The target was a DUF5655 domain-containing protein from Oscillospiraceae. Its site was a face of β-strands bordered by loops and helices, and the binder was an antibody Fv.

Target sequence: MTAQVLEFLGGNPGRTALFEAMERVISELGDCELSVAKTQISWGNPFKFAFLSNPPRSLVRQGRAEDCLLLSFGLDHREEHPRIAAAANPYPDRWTHHVVLAEPGDIDETVKNWLECGYIFAKLKKRRR

Starting Fv: VH: EVQLVQSGAEVKKPGESLKISCKGSGYIFTEDAIGWVRQMPGKGLEWMGFIDPYNLNTNYAPSFQGQVTISADKSISTAYLQWSSLKASDTAMYYCARKELLGYSYVYASWGQGTLVTVSS VL: DIQMTQSPSSLSASVGDRVTITCRASQSILFYLAWYQQKPGKAPKLLIYAFDDLQSGVPSRFSGSGSGTDFTLTISSLQPEDFATYYCQQRNEHPYTFGQGTKVEIK

Modelled complex:
Amino acid sequence: MTAQVLEFLGGNPGRTALFEAMERVISELGDCELSVAKTQISWGNPFKFAFLSNPPRSLVRQGRAEDCLLLSFGLDHREEHPRIAAAANPYPDRWTHHVVLAEPGDIDETVKNWLECGYIFAKLKKRRR
Amino acid sequence: EVQLVQSGAEVKKPGESLKISCKGSGYIFTEDAIGWVRQMPGKGLEWMGFIDPYNLNTNYAPSFQGQVTISADKSISTAYLQWSSLKASDTAMYYCARKELLGYSYVYASWGQGTLVTVSS
Amino acid sequence: DIQMTQSPSSLSASVGDRVTITCRASQSILFYLAWYQQKPGKAPKLLIYAFDDLQSGVPSRFSGSGSGTDFTLTISSLQPEDFATYYCQQRNEHPYTFGQGTKVEIK
Repeated sequence: MTAQVLEFLGGNPGRTALFEAMERVISELGDCELSVAKTQISWGNPFKFAFLSNPPRSLVRQGRAEDCLLLSFGLDHREEHPRIAAAANPYPDRWTHHVVLAEPGDIDETVKNWLECGYIFAKLKKRRR
Repeated sequence: EVQLVQSGAEVKKPGESLKISCKGSGYIFTEDAIGWVRQMPGKGLEWMGFIDPYNLNTNYAPSFQGQVTISADKSISTAYLQWSSLKASDTAMYYCARKELLGYSYVYASWGQGTLVTVSS
Repeated sequence: DIQMTQSPSSLSASVGDRVTITCRASQSILFYLAWYQQKPGKAPKLLIYAFDDLQSGVPSRFSGSGSGTDFTLTISSLQPEDFATYYCQQRNEHPYTFGQGTKVEIK
């Protein structure tokens, strides 16, 4: 875990556990690179497919946001599921979906499947360039 | 340091063609879309559309579809806005902006300095 | 297209005043809103990138709030350098429409 990741997590044990759980799942998908910015962590190869950021206050209870992370991932379609808090279409060929992560168990088989689909989708966009 | 540098001001007559440019530096040009924003004299900001420099796909606001062409040359990290036949109503300031992910939101965080286009007979 | 209506179109206030600008969307944009500041002759500057998250380097006197269709930009204590026009922009769906702008003038 790099110093930039530690700074983003702010020494919060819950967020650290969430990040570590995400890293384990991401490592199973294949080659990808971690990028750390001031406002998000992202994974790509090199087309980015998954992101961790602070959740919007409207999606978490007041005072709980510091213990949660927002997972965002891109698919080529809009996915409908109770775990998806919101979705947007920032590019015509891509839907970004948001899931609130409050504990490591939230990164379950449903989330793992979405991350795999997002990883594959990102790779297909790259292969013909 | 991320920079978007636009071509200089233009004075044109109706019916003439024009292509203005926006050169990006300090980031990987193909990773982020470049959007174009019009501001008519004394008026607000109008989103015109964007280009994804990775695949050259474009998206236009309905009022600009067919009125302008957005393009890019990724070998020189440059996006373009082009008219085939200018009208006096095209007189405006034109900005390019980099479509960036901040947190979970795609926003225009980096802007060019603007290109003033004046079309008069 | 989603229409963004700002209120007021202009306002005058004194240094130190609390200033509130509202932005209303014609349909829900959830939390996909940004706020920009533009000074005369300059490019717009991003203030708030996710309805209530301040861009790096933006003074803490700026804050955003709201959700759904109604959003507010607040300047808690107006400073001379805050004389500008402010724009909201929705990012929920294309086209990414701007509000018409709110000009803030200092008395």

The target's strands presented Gln40, Phe51 and His98, a loop carried Pro90 and Tyr91, and a basic stretch ran from Lys125 to Arg129. Numbering is sequential along each chain, not by an antibody scheme, and residues without a chain label are the target's. All structures and binding changes came from computational prediction, and none was measured.

The first round made heavy-chain p.Lys99Pro in CDR-H3, where the lysine lay against Pro90 and hydrogen-bonded to its backbone. Against the starting design, the variant lost on predicted affinity. The proline only grazed Tyr91, the pose shifted, and heavy-chain Leu101 lost its backbone bond to Gln40. Proline cannot donate a hydrogen bond and restricts the backbone, either of which may have mattered. The starting design remained the current lead.

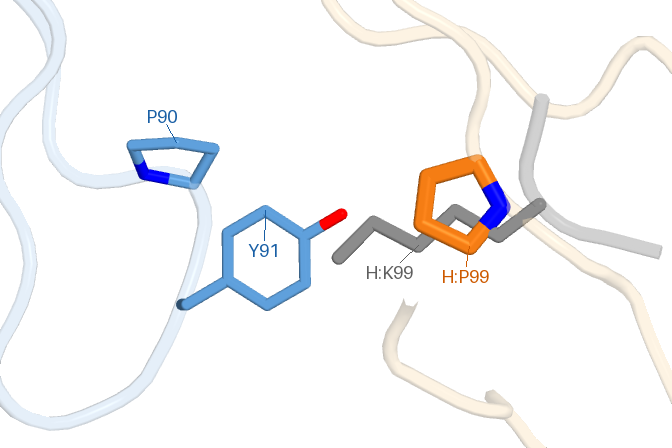
Heavy-chain p.Lys99Pro beside Pro90 and Tyr91, with the old side chain gray, the new one orange and target residues blue. These views use one predicted model apiece and draw its polar contacts as dashes; only those that persist from model to model count as bonds in the text.

Round two made heavy-chain p.Asn55Gln in CDR-H2, at a residue in faint contact with Asp93 and Arg129. The mutation made for an essentially unchanged binder in the prediction and was not kept. The longer amide reached Lys125 and Arg129, but heavy-chain Tyr54 lost its hydrogen bond to the Lys126 backbone, so gain and loss may have cancelled.

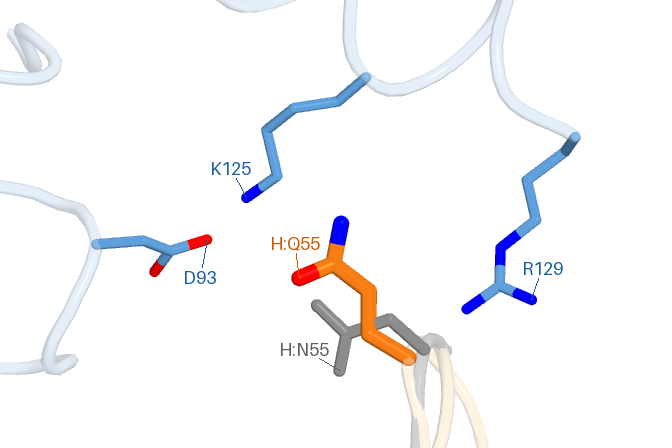
Heavy-chain p.Asn55Gln with target Asp93, Lys125 and Arg129.

Round three paired heavy-chain p.Glu31Asp in CDR-H1 with heavy-chain p.Lys99Asp. The glutamate had no stable partner, while the lysine held Pro90. According to the model, the pair increased binding, and this variant became the current lead. In a shifted pose, heavy-chain Asp31 rested against Phe47 and made a backbone hydrogen bond with Arg129, heavy-chain Asp99 hydrogen-bonded to Tyr91, and heavy-chain Tyr104 gained contact with Gln40 and Phe51. A carboxylate is a good acceptor for a tyrosine hydroxyl, which offered one explanation, although this round could not divide the credit.

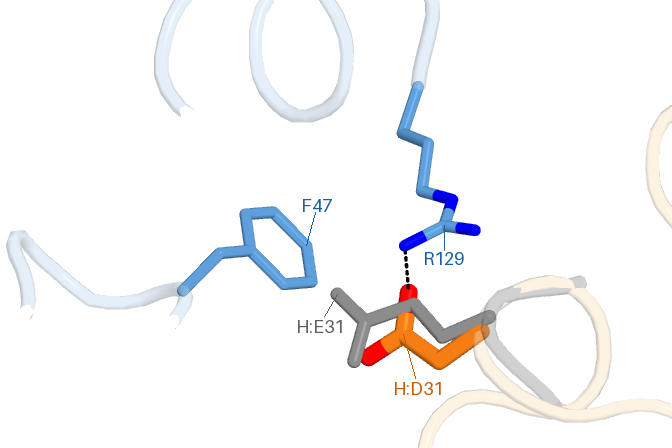
Heavy-chain p.Glu31Asp with target Phe47 and Arg129, the old binder laid onto the new pose.

Round four combined heavy-chain p.Ala33Val in CDR-H1 and p.Leu102Trp in CDR-H3. The alanine sat against Tyr91, and the leucine skimmed Gln40. Against the current lead, the variant lost heavily on computed affinity and was discarded. Both larger residues kept the same partners, while heavy-chain Tyr104 let go of Gln40. Added bulk may have disturbed the fit, but the contacts did not explain so large a loss.

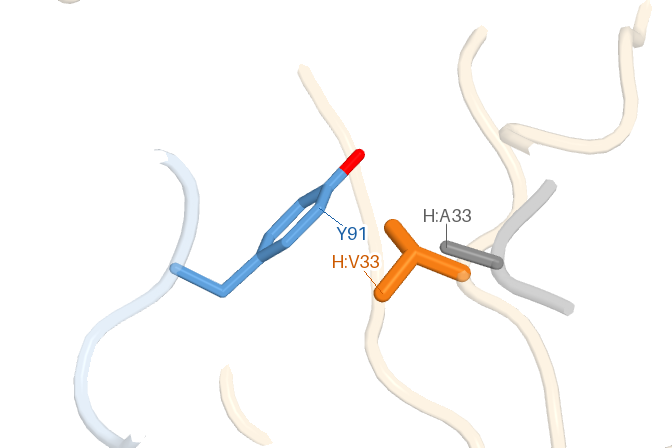
Heavy-chain p.Ala33Val beside target Tyr91.

Round five made heavy-chain p.Asp99Lys and p.Tyr104Phe, both in CDR-H3. The aspartate bonded to Tyr91; the tyrosine lay among Gln40, Phe51, Ser72 and His98, with a backbone hydrogen bond to Gln40. The pair made for a far worse predicted binder and was dropped. No reliable pose emerged, so there were no contacts to interpret, and the charge reversal could not be separated from the missing hydroxyl.

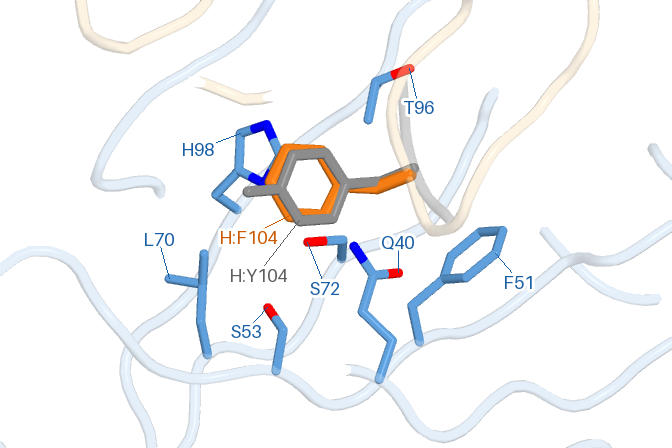
Heavy-chain p.Tyr104Phe among target residues including Gln40, Phe51, Ser72 and His98.

Round six introduced heavy-chain p.Leu101Phe and p.Tyr106Val in CDR-H3. The leucine touched Phe51, and the tyrosine spanned Pro90, Tyr91 and Arg94. In the model, these mutations sharply decreased binding, and the current lead stood. The phenylalanine met Arg94 instead of Phe51, the valine reached only Tyr91, and heavy-chain Asp99 lost its hydrogen bond to that residue. Poorer coverage of either nonpolar patch could have been responsible.

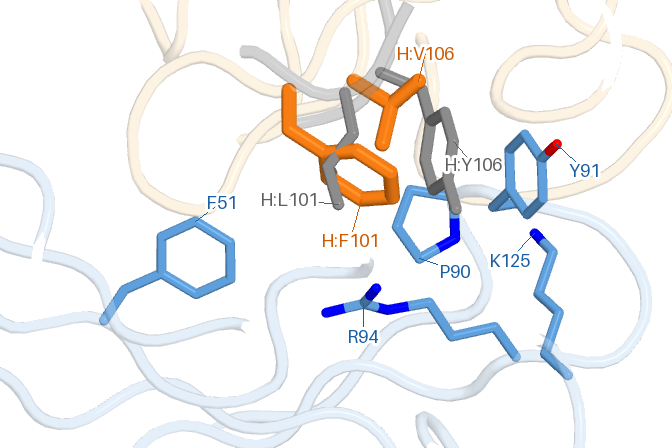
Heavy-chain p.Leu101Phe and p.Tyr106Val with target Phe51, Pro90, Tyr91 and Arg94.

Round seven made heavy-chain p.Gly103Asp, at a CDR-H3 residue that lightly brushed Gln40 and Phe51. The variant lost to the current lead on predicted affinity and was set aside. The aspartate settled against Gln40 with a backbone hydrogen bond, while heavy-chain Tyr104 gave up Gln40 and Phe51 and gained Leu70. Glycine permits turns that other residues resist, so a side chain here may have reshaped the loop.

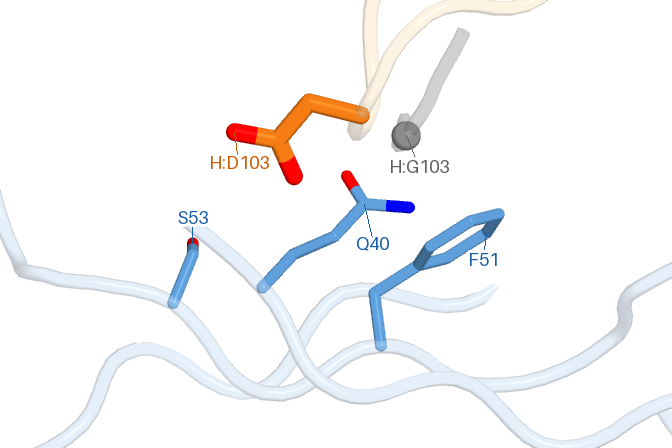
Heavy-chain p.Gly103Asp with target Gln40, Phe51 and Ser53.

Round eight joined heavy-chain p.Asp31Ser to heavy-chain p.Tyr104Ser. The aspartate engaged Phe47 and Arg129, and the tyrosine covered the strand face around Phe51 and His98. Together they made for a much poorer binder by computation, and neither was retained. Heavy-chain Ser31 kept Phe47 but lost Arg129, and heavy-chain Ser104 scarcely reached Leu70, Ser72 and His98. Removing the ring probably left the face underfilled, though both mutations may have contributed.

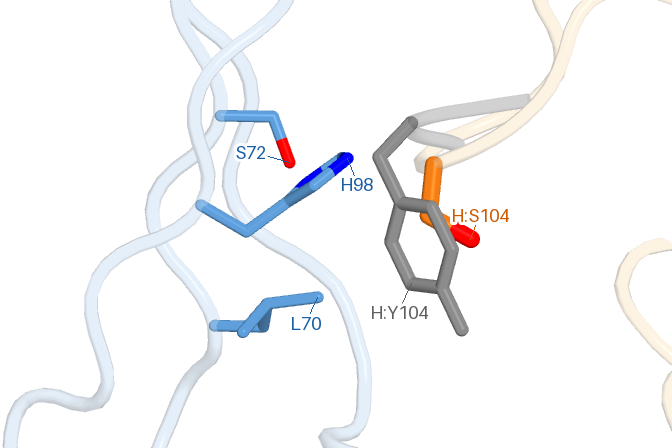
Heavy-chain p.Tyr104Ser with target Leu70, Ser72 and His98, the old binder laid onto the new pose.

Round nine made heavy-chain p.Tyr54Val in CDR-H2, where the tyrosine had no persistent target contact in the current lead. According to the model, the mutation increased binding, and it was carried forward. The valine only grazed Arg128, but heavy-chain Asp31 gained a backbone hydrogen bond with Lys125. The benefit was plausibly indirect: trimming an idle ring may have let CDR-H1 settle against the target's basic end.

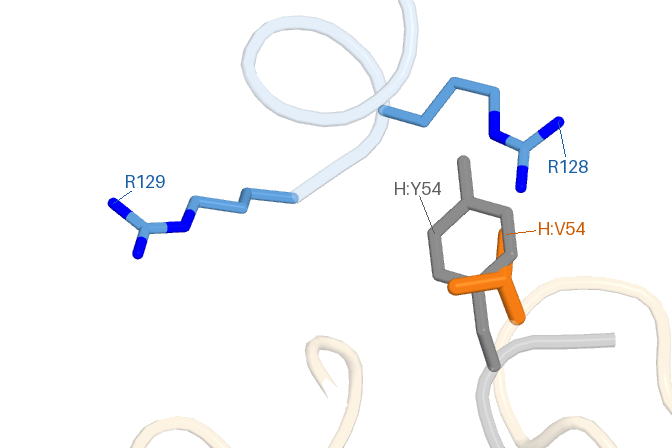
Heavy-chain p.Tyr54Val beside target Arg128 and Arg129.

Round ten made light-chain p.Tyr32Arg in CDR-L1 and light-chain p.Asp53Glu in CDR-L2. The tyrosine lay against Ala88 and His98 and hydrogen-bonded to the latter, while the aspartate bonded to Thr39 and Gln40. Against the current lead, the variant lost badly on predicted affinity and was rejected. The complex could not be placed with confidence. A flexible cation may have been a poor substitute for the ring, but neither mutation was tested alone.

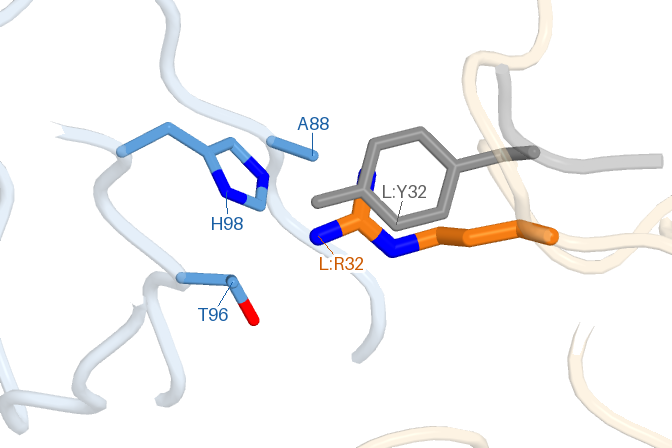
Light-chain p.Tyr32Arg with target Ala88, Thr96 and His98.

Round eleven made heavy-chain p.Asp99Lys by itself, replacing the hydrogen-bond partner of Tyr91. This made for a far worse predicted binder, so the aspartate stayed. The lysine recovered its bond to the Pro90 backbone, but the pose shifted, and CDR-H1 lost contacts with Phe47, Lys125 and Arg129. The isolated change suggested that the aspartate supported the whole binding orientation. It also meant that the lysine alone might have explained round five.

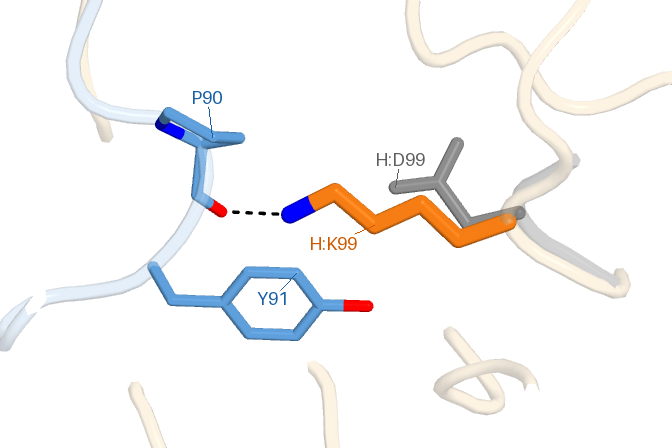
Heavy-chain p.Asp99Lys with target Pro90 and Tyr91, the old binder laid onto the new pose.

Round twelve combined light-chain p.Asp53Phe with light-chain p.Tyr96Trp in CDR-L3. The aspartate bonded to Thr39 and Gln40, and the tyrosine to the Pro90 backbone. In the model, the pair left binding about the same, and the current lead was kept. The phenylalanine leaned on Thr39 and the tryptophan on Pro90 and Tyr91, while heavy-chain Tyr104 lost Gln40 and Phe51. New aromatic packing may have offset the lost interactions.

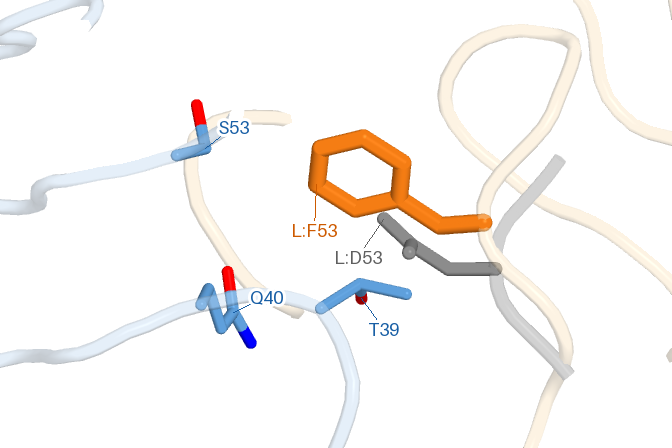
Light-chain p.Asp53Phe with target Thr39, Gln40 and Ser53.

Round thirteen made light-chain p.Leu30Asp, at a CDR-L1 residue just within reach of Ala86 and Ala87. The variant lost on computed affinity and was not adopted. The aspartate made equally faint contact, but Gln40 lost its bonds to heavy-chain Tyr104 and light-chain Asp53. A charge beside two alanines may have been unfavorable, although the local contacts did not explain the changes elsewhere.

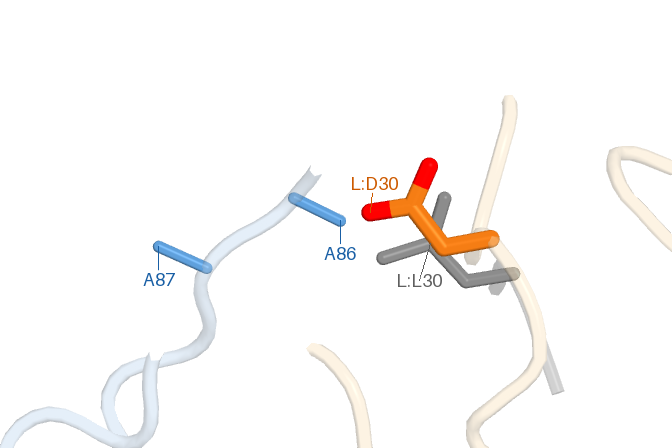
Light-chain p.Leu30Asp beside target Ala86 and Ala87.

Round fourteen paired heavy-chain p.Tyr106Glu with the light-chain framework mutation p.Tyr49Ser. The first tyrosine covered Pro90, Tyr91 and Arg94, and the second hardly met Gln40. The pair made for a worse binder in the prediction and was left behind. The glutamate hydrogen-bonded to Tyr91, which lost its bond to heavy-chain Asp99, and the serine had no lasting contact. Exchanging one acceptor for another probably did not repay the lost ring packing, though the serine's share was unknown.

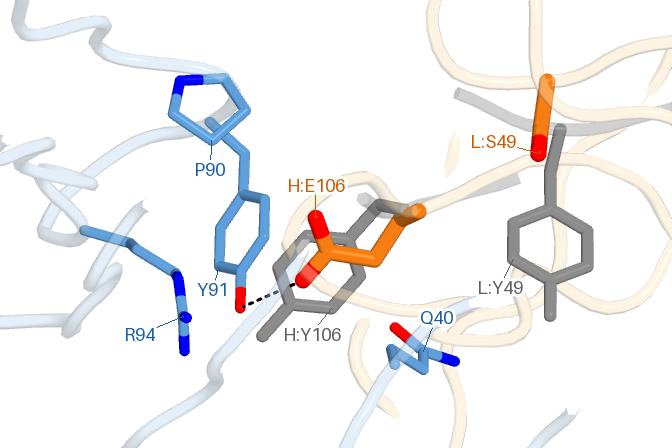
Heavy-chain p.Tyr106Glu and light-chain p.Tyr49Ser with target Gln40, Pro90, Tyr91 and Arg94.

Round fifteen made heavy-chain p.Leu101Met, where the leucine rested on Phe51. According to the model, the mutation greatly decreased binding, and leucine was retained. Methionine still touched Phe51, while light-chain Asp53 lost its bond to Gln40. The contacts did not account for the size of the effect; the branched shape of leucine may have fitted better than a flexible chain.

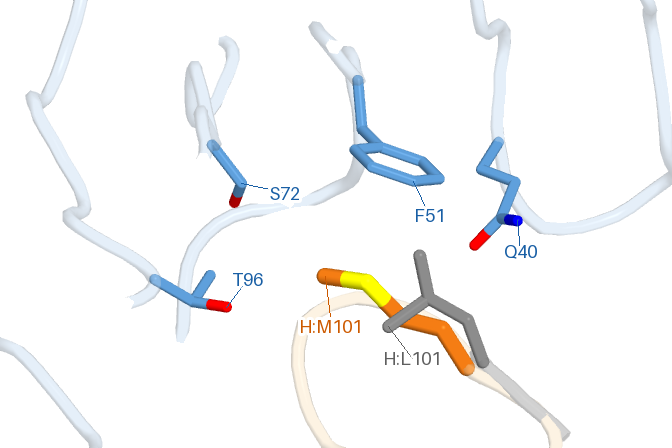
Heavy-chain p.Leu101Met with target Gln40, Phe51, Ser72 and Thr96, the old binder laid onto the new pose.

Round sixteen made heavy-chain p.Tyr106Met, replacing the ring that lay across Pro90, Tyr91 and Arg94. Against the current lead, the variant lost by a wide margin on predicted affinity and was dropped. Methionine kept Pro90 and Tyr91 but not Arg94, and contacts around Gln40 loosened. Together with the valine and glutamate variants, this suggested that the position needed a broad aromatic surface.

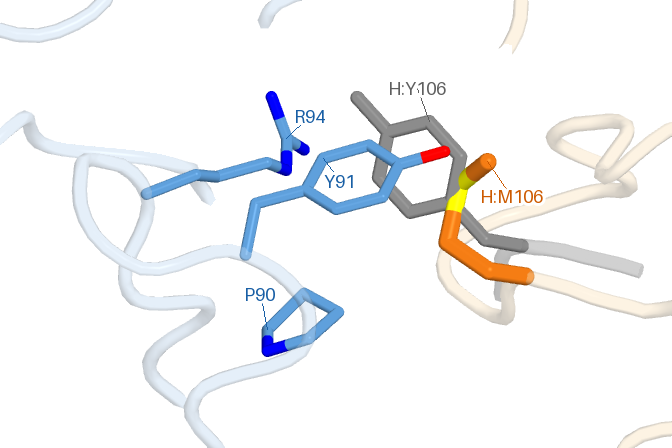
Heavy-chain p.Tyr106Met with target Pro90, Tyr91 and Arg94.

Round seventeen made light-chain p.Tyr32Met, at the tyrosine that covered Ala88 and His98 and bonded to the histidine. It made for a much worse predicted binder and was not kept. The model gave no dependable pose from which to read new contacts. Methionine, like the arginine tried earlier, lacks a ring bearing a hydroxyl, and that combination was probably what suited His98.

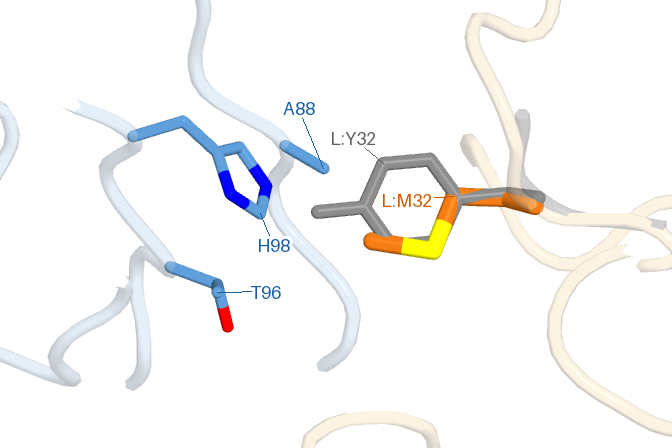
Light-chain p.Tyr32Met with target Ala88, Thr96 and His98, the variant laid onto the earlier design's pose.

The best design overall came from round nine and carried heavy-chain p.Glu31Asp, p.Tyr54Val and p.Lys99Asp. It was predicted to bind better than the starting Fv, with a confidently modelled interface.

Final Fv: VH: EVQLVQSGAEVKKPGESLKISCKGSGYIFTDDAIGWVRQMPGKGLEWMGFIDPVNLNTNYAPSFQGQVTISADKSISTAYLQWSSLKASDTAMYYCARDELLGYSYVYASWGQGTLVTVSS VL: DIQMTQSPSSLSASVGDRVTITCRASQSILFYLAWYQQKPGKAPKLLIYAFDDLQSGVPSRFSGSGSGTDFTLTISSLQPEDFATYYCQQRNEHPYTFGQGTKVEIK

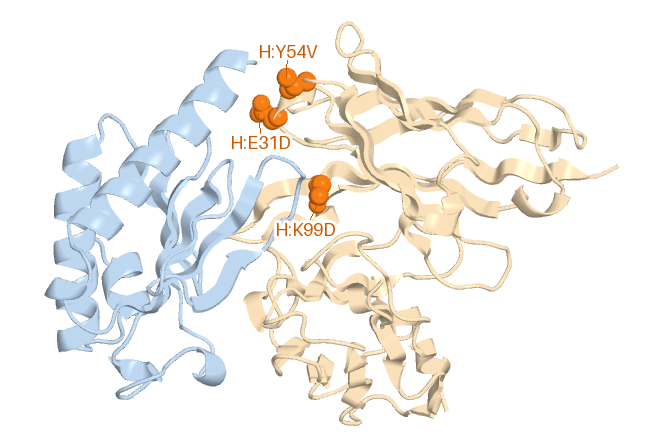
The whole final complex, with the target pale blue, the binder pale orange and the side chains changed by heavy-chain p.Glu31Asp, p.Tyr54Val and p.Lys99Asp as orange spheres.

The predictions favored a binder that enclosed the target's Pro90 and Tyr91 loop. This called for a short acidic acceptor at heavy-chain 99 and a tyrosine at heavy-chain 106, with heavy-chain Ala33 and Phe50 alongside and light-chain His94 and Tyr96 bonding to the loop backbone. On the strand face, they favored leucine, glycine and tyrosine at heavy-chain 101, 103 and 104, and tyrosine at light-chain 32, although heavy-chain 104 was only ever changed in pairs. Near the basic end, they preferred valine to tyrosine at heavy-chain 54. Heavy-chain Asp31 formed a salt bridge there with Arg129, but its own contribution was never isolated.

Light-chain 53 and 96 tolerated a joint change to larger aromatic residues, and heavy-chain 55 accepted glutamine, without predicted gain. The predictions argued against lysine or proline at heavy-chain 99, aspartate at heavy-chain 103 or light-chain 30, and enlarging heavy-chain 33 and 102 together. They also disfavored methionine at heavy-chain 101, heavy-chain 106 and light-chain 32, where the target appeared to require a particular shape as well as a nonpolar surface.